A leucine on a short helix, next to a tyrosine, is the landmark of this site on a Rieske domain-containing protein from an Acidiferrobacteraceae bacterium. The binder is a 118-residue nanobody, numbered sequentially along its chain, as is the target.

Target: MTTELIHIANTTDIEPSGMFRAIINGHAYLVAHIDNEYYCTDDLCTHEDSSLYLGSLHGDCVSCTLHGSRFNLKTGEPLDEPAIEALKTYQVTQDGDKLLINPKPT

Starting design: QVQLQESGGGLVQAGGSLRLSCAASGTTFGIDYMGWYRQAPGKERELVAGIETSGRTYYADSVKSRFTISRDNAKNTVYLQMNSLKPEDTAVYYCAAGSLTISGPMYWGQGTQVTVSS

Backbone model:
Amino acid sequence: MTTELIHIANTTDIEPSGMFRAIINGHAYLVAHIDNEYYCTDDLCTHEDSSLYLGSLHGDCVSCTLHGSRFNLKTGEPLDEPAIEALKTYQVTQDGDKLLINPKPT
Amino acid sequence: QVQLQESGGGLVQAGGSLRLSCAASGTTFGIDYMGWYRQAPGKERELVAGIETSGRTYYADSVKSRFTISRDNAKNTVYLQMNSLKPEDTAVYYCAAGSLTISGPMYWGQGTQVTVSS
């Protein structure tokens, strides 16, 4: 059974180079449309509890609004201090217009 | 579904001031964040200032003390008062709106040019 997958967004919700914030059971996820693919991470910056959704997406990277820390959204990797902990990432599966995630982090 | 209309851009001499406005219309239910972002030629778009309906504000270090963001919640309008402008502030300024309480995308305006001459 595929009961572990969560419908996180629709492809029509997210323009190219766009971001979508999904709130599922009190957990905030960030979904990004990068290079015709979709990526999903936690929305909260690991350095402080601030939303990455409020930052700016450039290429593969988003900037945290409070400290300017950048994260690569494909890998979760922090690129700048002060952040040192990677974002959790989630595997995205596209089913037609639906974007589904495995809620177990990769 | 949400339309953002920026106004107030233009050409100004260094040391001058401008006030940007952005009005949100359409389906604004759940919109509880609005902000200003800018993109200068050859640079990446960056946050300038943001405000939540709660009154929480965000500022880039480069504009602290010079810029003030404010919001009229009844009009769904956000303002950016830009004082002591520098040539480095030259950019296209974009209004953005989003929600921290319901799922959704960030909505963007078309941008307004601000040019600061020396």

The leucine, target Leu54, is surrounded by binder Tyr33, Tyr58, Leu100 and Met106, while the CDR3 loop runs along the target strand carrying Phe20 and Arg21. All structures and binding effects here are computed rather than measured, and may be mistaken. Each step mutates the working design, the best so far, and is judged against it.

## Step 1: Thr101

Binder threonine 101, a CDR3 residue that grazes target Arg21 and Ile23, changes to tyrosine. The prediction: a far worse binder. No reliable pose emerges, perhaps because the loop cannot accommodate a large ring so near the target strand.

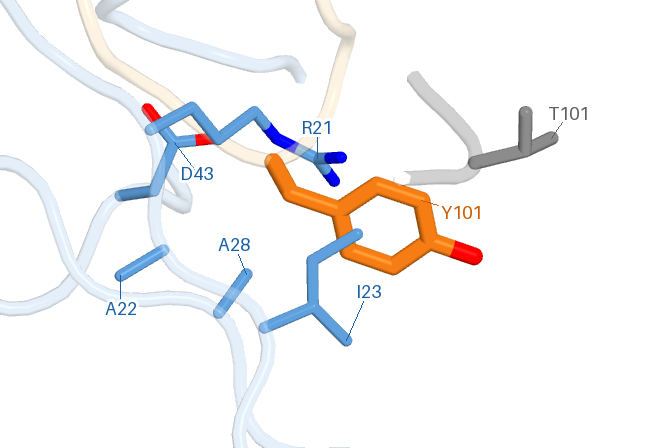
Threonine 101 to tyrosine, overlaid on the earlier pose near target Arg21 and Ile23, with the old side chain gray, the new orange and target residues blue. Here and below, any dashes link polar atoms that lie close in one sampled model; only those that persist from model to model count as bonds in the text.

## Step 2: Pro105

Proline 105 in CDR3 rests on target Phe20, and its backbone hydrogen-bonds to Tyr53. If proline 105 to arginine is engineered into the binder, the target is expected to find it a tighter partner. Arginine keeps the backbone bond and trades the Phe20 contact for a salt bridge with Glu15. Charge pairing may help, as may release from proline's rigid ring. The mutation enters the working design.

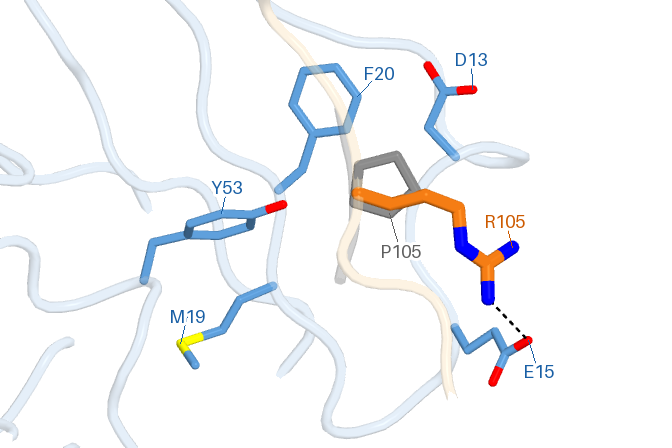
Proline 105 to arginine, with target Glu15, Phe20 and Tyr53.

## Step 3: Tyr33 and Leu100

Tyrosine 33 in CDR1 becomes glutamine, and leucine 100 in CDR3 becomes phenylalanine. Both originals lean on target Leu54, and Leu100 also packs against Arg21 and bonds to it through the backbone. According to the prediction, this variant binds far worse than the working design. Gln33 still reaches Leu54, but Phe100 keeps only the Arg21 packing. Poorer burial of Leu54 is a plausible cause, though neither mutation is isolated.

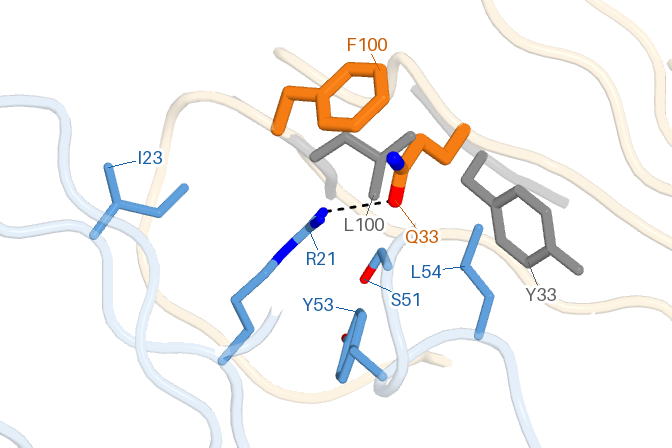
Tyrosine 33 to glutamine and leucine 100 to phenylalanine, around target Arg21 and Leu54.

## Step 4: Ser99 and Ile102

In CDR3, serine 99 lightly touches target Arg21 and Tyr53, and isoleucine 102 brushes Ile23. After serine 99 to asparagine and isoleucine 102 to tryptophan, the modelled binder holds on more loosely than the working design does. Both new residues stay marginal to the interface, so the contacts do not explain the loss.

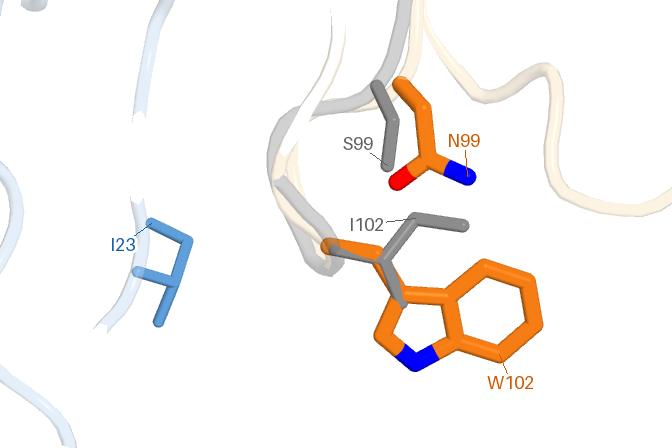
Serine 99 to asparagine and isoleucine 102 to tryptophan, with target Ile23.

## Step 5: Tyr58 and Thr101

Binder Tyr58, in CDR2, lies against target Leu54 and Leu66, while Thr101 skims Arg21 and Ile23. Tyrosine 58 to histidine with threonine 101 to alanine: essentially no change in predicted binding. The histidine makes only faint contact, and binder Glu44 loses a hydrogen bond to target His58. A new bond from binder Arg56 to the backbone of target Asp49 may compensate. Neither mutation is kept.

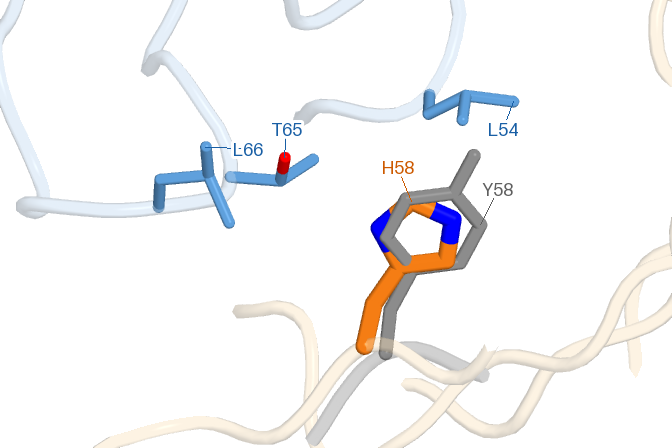
Tyrosine 58 to histidine, beside target Leu54, Thr65 and Leu66.

## Step 6: Leu100 and Ile102

Leucine 100, against target Arg21 and Leu54, changes to phenylalanine, and isoleucine 102, at the fringe of Ile23, to tyrosine. With both built in, the target should, by prediction, find a tighter partner. Phe100 retains the backbone bond and both packing contacts and adds Ser51, while Tyr102 remains peripheral. The ring probably fills this hollow better, here with Tyr33 intact, although the credit belongs to the pair. Both are carried forward.

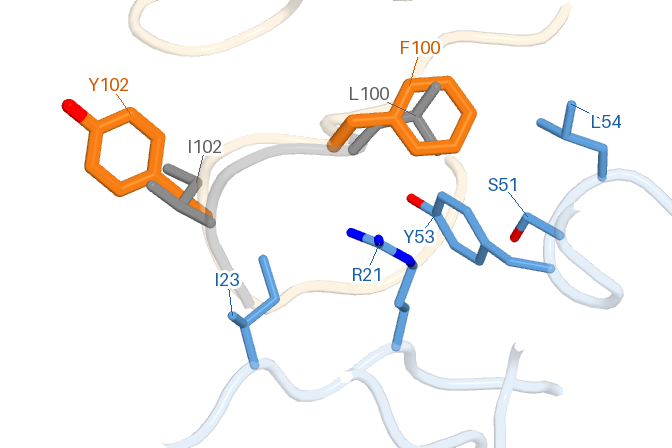
Leucine 100 to phenylalanine and isoleucine 102 to tyrosine, with target Arg21, Ile23, Ser51 and Leu54.

## Step 7: Gly104 and Arg105

Glycine 104 becomes valine and arginine 105 becomes tyrosine. The glycine pairs backbone to backbone with target Arg21. The arginine now contacts Thr12 and Asp13 as well as Glu15 and Tyr53. The variant is predicted to bind far worse than the working design, and has no dependable pose. Valine's branch near the backbone may disturb the pairing, while tyrosine gives up the charge.

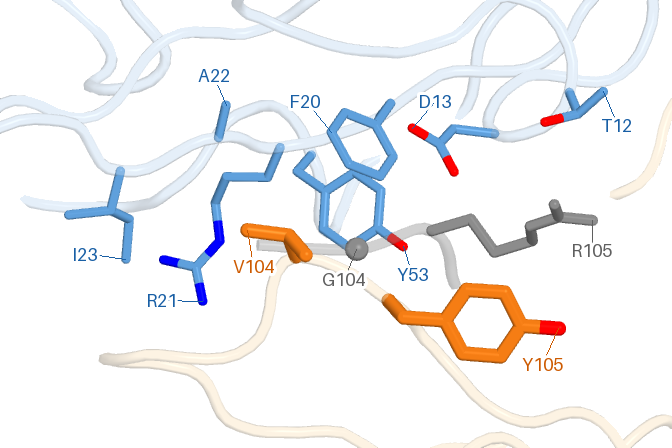
Glycine 104 to valine and arginine 105 to tyrosine, near target Asp13, Arg21 and Tyr53.

## Step 8: Ser99

Serine 99 has only glancing contact with target Arg21 and Tyr53. After serine 99 to glycine, the computed hold is far looser than the working design's. The contacts are unchanged and offer no explanation. Serine may support the shape of CDR3, which glycine would leave more flexible.

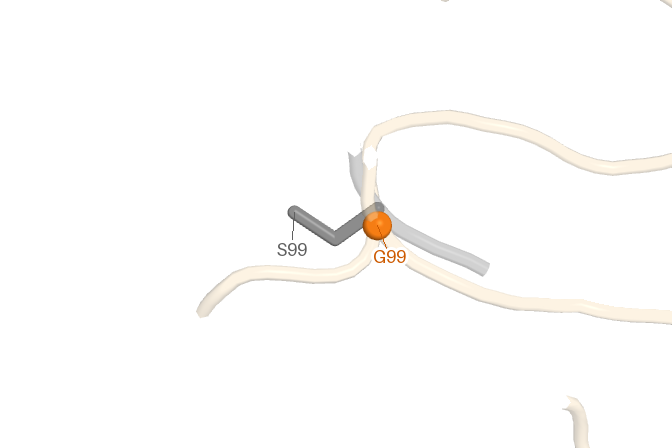
Serine 99 to glycine, with no target residue close enough to be drawn.

## Step 9: Arg105

Arg105 bridges to target Glu15 and hydrogen-bonds to the backbones of Thr12 and Asp13. Arginine 105 to histidine: no real change in predicted binding. Only the bond from the binder's backbone to Tyr53 survives. The salt bridge therefore seems dispensable, and the gain in step 2 may owe more to removing proline. The working design keeps arginine.

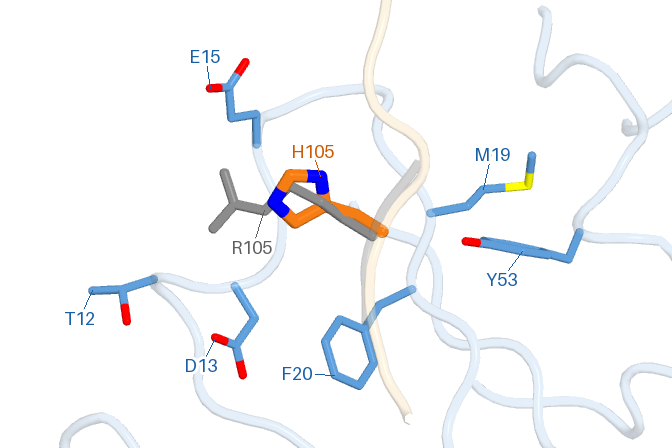
Arginine 105 to histidine, with target Thr12, Asp13, Glu15 and Tyr53.

## Step 10: Gly104

Glycine 104, whose backbone pairs with target Arg21, changes to tryptophan. Given this mutation, the target is expected to find a far looser partner. The model settles on no convincing complex, probably because a broad, rigid indole fits badly where the backbones meet.

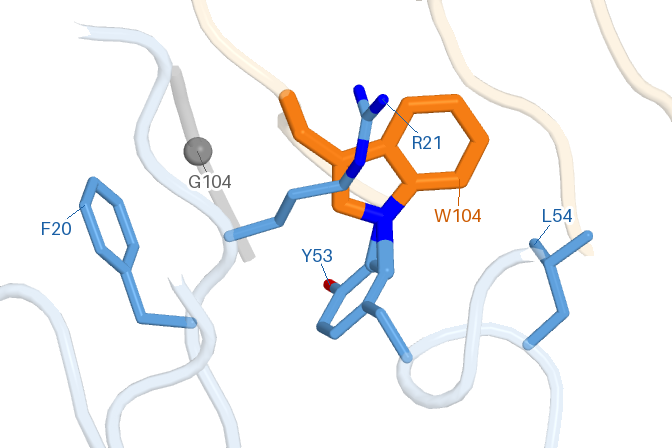
Glycine 104 to tryptophan, among target Phe20, Arg21, Tyr53 and Leu54.

## Step 11: Tyr33 and Arg105

Tyrosine 33, which covers target Leu54, becomes alanine, and arginine 105, the partner of Glu15, becomes methionine. According to the prediction, the variant binds far worse than the working design. Its placement on the target is uncertain. Since histidine can replace the arginine, suspicion falls on the lost tyrosine ring, though methionine may contribute.

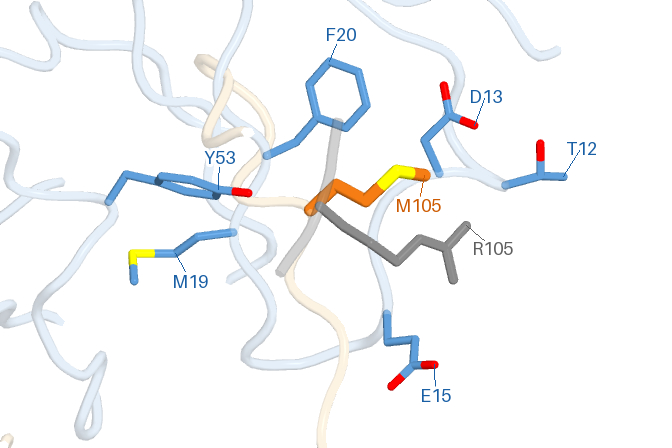
Arginine 105 to methionine, overlaid on the earlier pose near target Asp13, Glu15 and Tyr53.

## Step 12: Phe100 and Arg105

Phe100 sits against target Arg21, Ser51 and Leu54, and Arg105 reaches Thr12, Asp13 and Glu15. After phenylalanine 100 to leucine and arginine 105 to proline, both reversions, the binder is predicted to grip more loosely than the working design. Leucine exchanges Ser51 for Tyr53, and proline returns to Phe20. Tyr102 is still present, which suggests it cannot sustain the earlier gains alone.

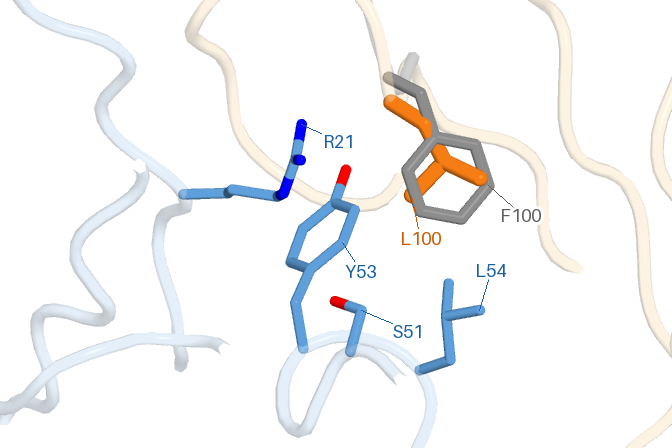
Phenylalanine 100 to leucine, with target Arg21, Ser51, Tyr53 and Leu54.

## Step 13: Ser99 and Thr101

Binder Ser99 grazes target Arg21 and Tyr53, and Thr101 grazes Ile23. Serine 99 to asparagine with threonine 101 to lysine: a far worse binder in the model. Neither gains a firm contact, and binder Met106 slips off Leu54. The loop may have shifted, or lysine may be unwelcome near the positive Arg21.

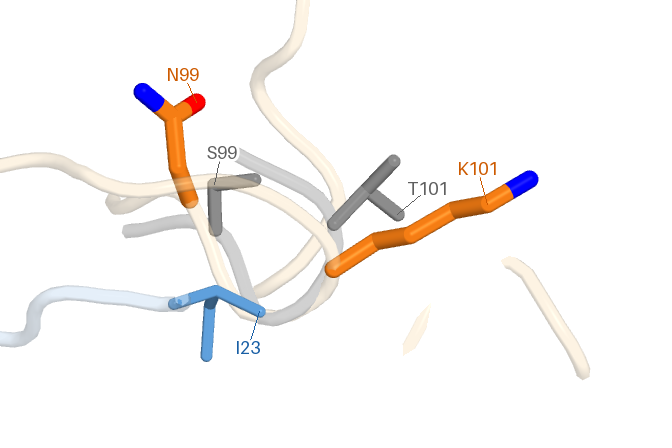
Serine 99 to asparagine and threonine 101 to lysine, with target Ile23.

## Step 14: Thr57 and Gly104

Threonine 57 in CDR2, which has no lasting target contact, becomes isoleucine, and glycine 104, paired with target Arg21, becomes methionine. With these engineered in, the target is predicted to find a tighter partner. Ile57 makes no steady contact either. Met104 preserves the pairing and adds a backbone bond to Tyr53. Binder Phe100 now packs against Tyr53 too, and Met106 leaves Leu54 and pairs its backbone with target Met19. A flexible, unbranched side chain may help seat the loop, though Ile57 could act indirectly. Both join the working design.

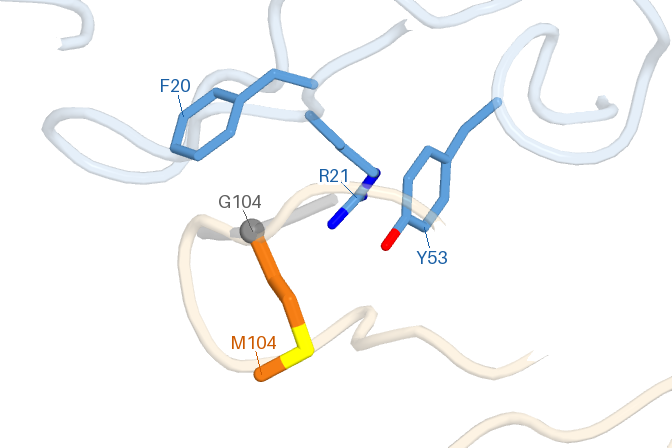
Glycine 104 to methionine, beside target Phe20, Arg21 and Tyr53.

## Step 15: Tyr58 and Arg105

Tyrosine 58, resting on target Leu54, changes to leucine, and arginine 105, spanning Thr12, Asp13 and Glu15, to asparagine. The prediction has this variant binding worse than the working design. Leu58 scarcely reaches Leu54, and Asn105 keeps only the backbone bond to Tyr53. Similar losses were tolerated separately with histidines, so their combination or the particular replacements may be responsible.

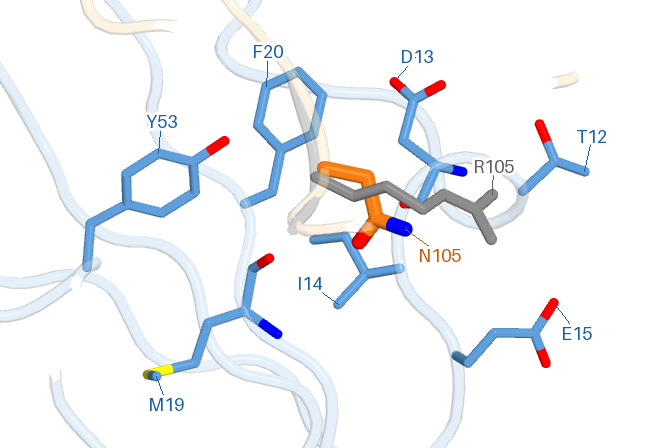
Arginine 105 to asparagine, with target Thr12, Asp13, Glu15 and Tyr53.

## Step 16: Arg105 and Met106

Arg105 engages target Thr12, Asp13, Glu15 and Tyr53, while Met106 pairs with Met19 and lies against Tyr53. After arginine 105 to isoleucine and methionine 106 to serine, the expected hold is far looser than the working design's. No credible pose remains. Serine is probably too small to cover Tyr53, and branched isoleucine may strain the adjoining backbone.

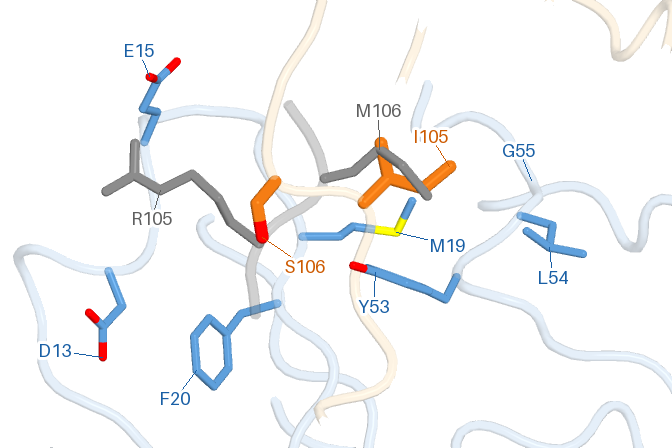
Arginine 105 to isoleucine and methionine 106 to serine, overlaid on the earlier pose near target Glu15, Met19 and Tyr53.

## Step 17: Ser99 and Met106

Both residues meet target Tyr53, Ser99 through a backbone hydrogen bond and Met106 through packing. Serine 99 to leucine with methionine 106 to phenylalanine: a far worse predicted binder. The complex is poorly defined, possibly because two bulkier side chains crowd the loop around Tyr53.

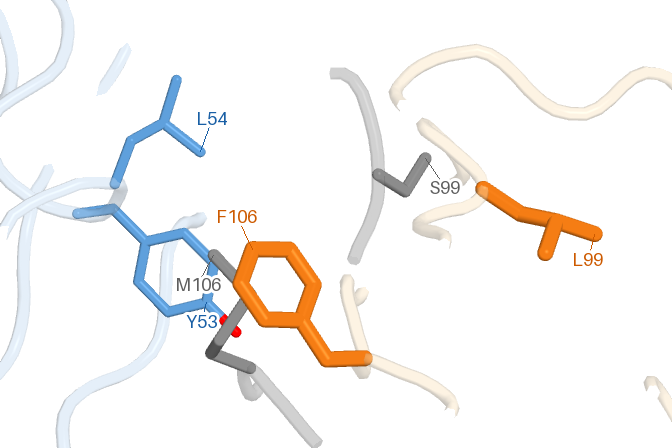
Serine 99 to leucine and methionine 106 to phenylalanine, near target Tyr53 and Leu54.

## Step 18: Phe100 and Met104

Phenylalanine 100, nestled among target Arg21, Ser51, Tyr53 and Leu54, becomes tyrosine. Methionine 104, whose backbone bonds to Arg21 and Tyr53, becomes valine. With both in place, the target is expected to find a far looser partner. No trustworthy pose appears, as in step 7, which also placed valine here. Its branching may be at fault, or the added hydroxyl at 100 may be hard to bury.

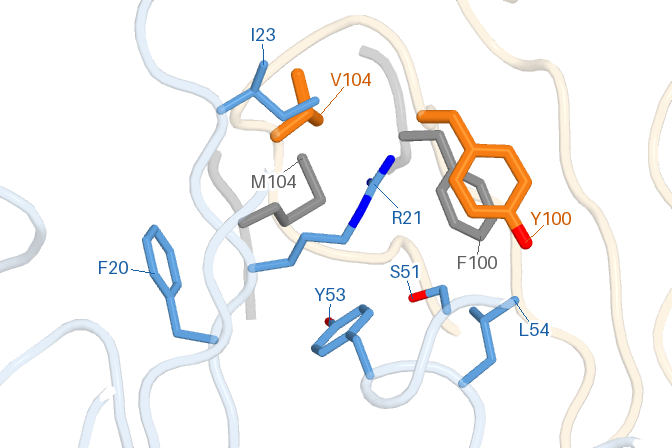
Phenylalanine 100 to tyrosine and methionine 104 to valine, with target Arg21, Ser51, Tyr53 and Leu54.

## What the target wants

The best design is that of step 14, carrying Ile57, Phe100, Tyr102, Met104 and Arg105. It is predicted to bind far better than the start, with a confidently modelled interface.

Final design: QVQLQESGGGLVQAGGSLRLSCAASGTTFGIDYMGWYRQAPGKERELVAGIETSGRIYYADSVKSRFTISRDNAKNTVYLQMNSLKPEDTAVYYCAAGSFTYSMRMYWGQGTQVTVSS

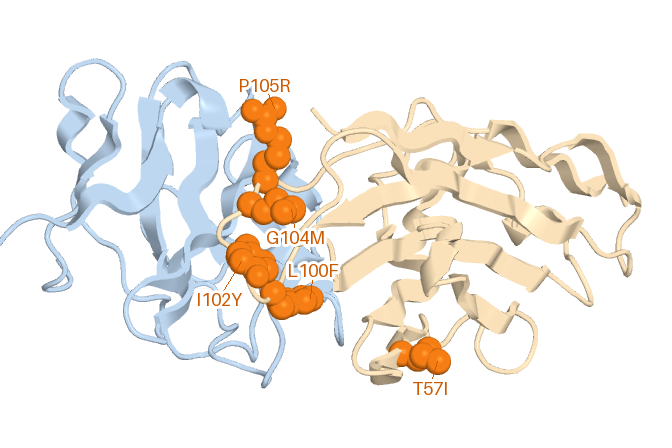
The final complex, with the target pale blue, the binder pale orange and side chains that differ from the start as orange spheres.

The predictions favor aromatic cover for target Leu54, supplied by binder Tyr33, Tyr37, Tyr58 and Phe100, with Tyr33 looking less replaceable than Tyr58. They also favor a CDR3 whose backbone bonds to target Met19, Arg21 and Tyr53, with flexible methionines at 104 and 106. Arginine suits 105, facing the target's acidic Asp13 and Glu15, although histidine does about as well. The framework's contacts with target Ser56, His58 and Thr65 persist, but those binder positions were never mutated.

The predictions argue for keeping serine at 99 and a small residue at 101, however slight their contacts. They disfavor tryptophan at 104 and, less certainly because other mutations accompanied them, valine at 104, a non-aromatic residue at 33, tyrosine at 100, and serine or phenylalanine at 106.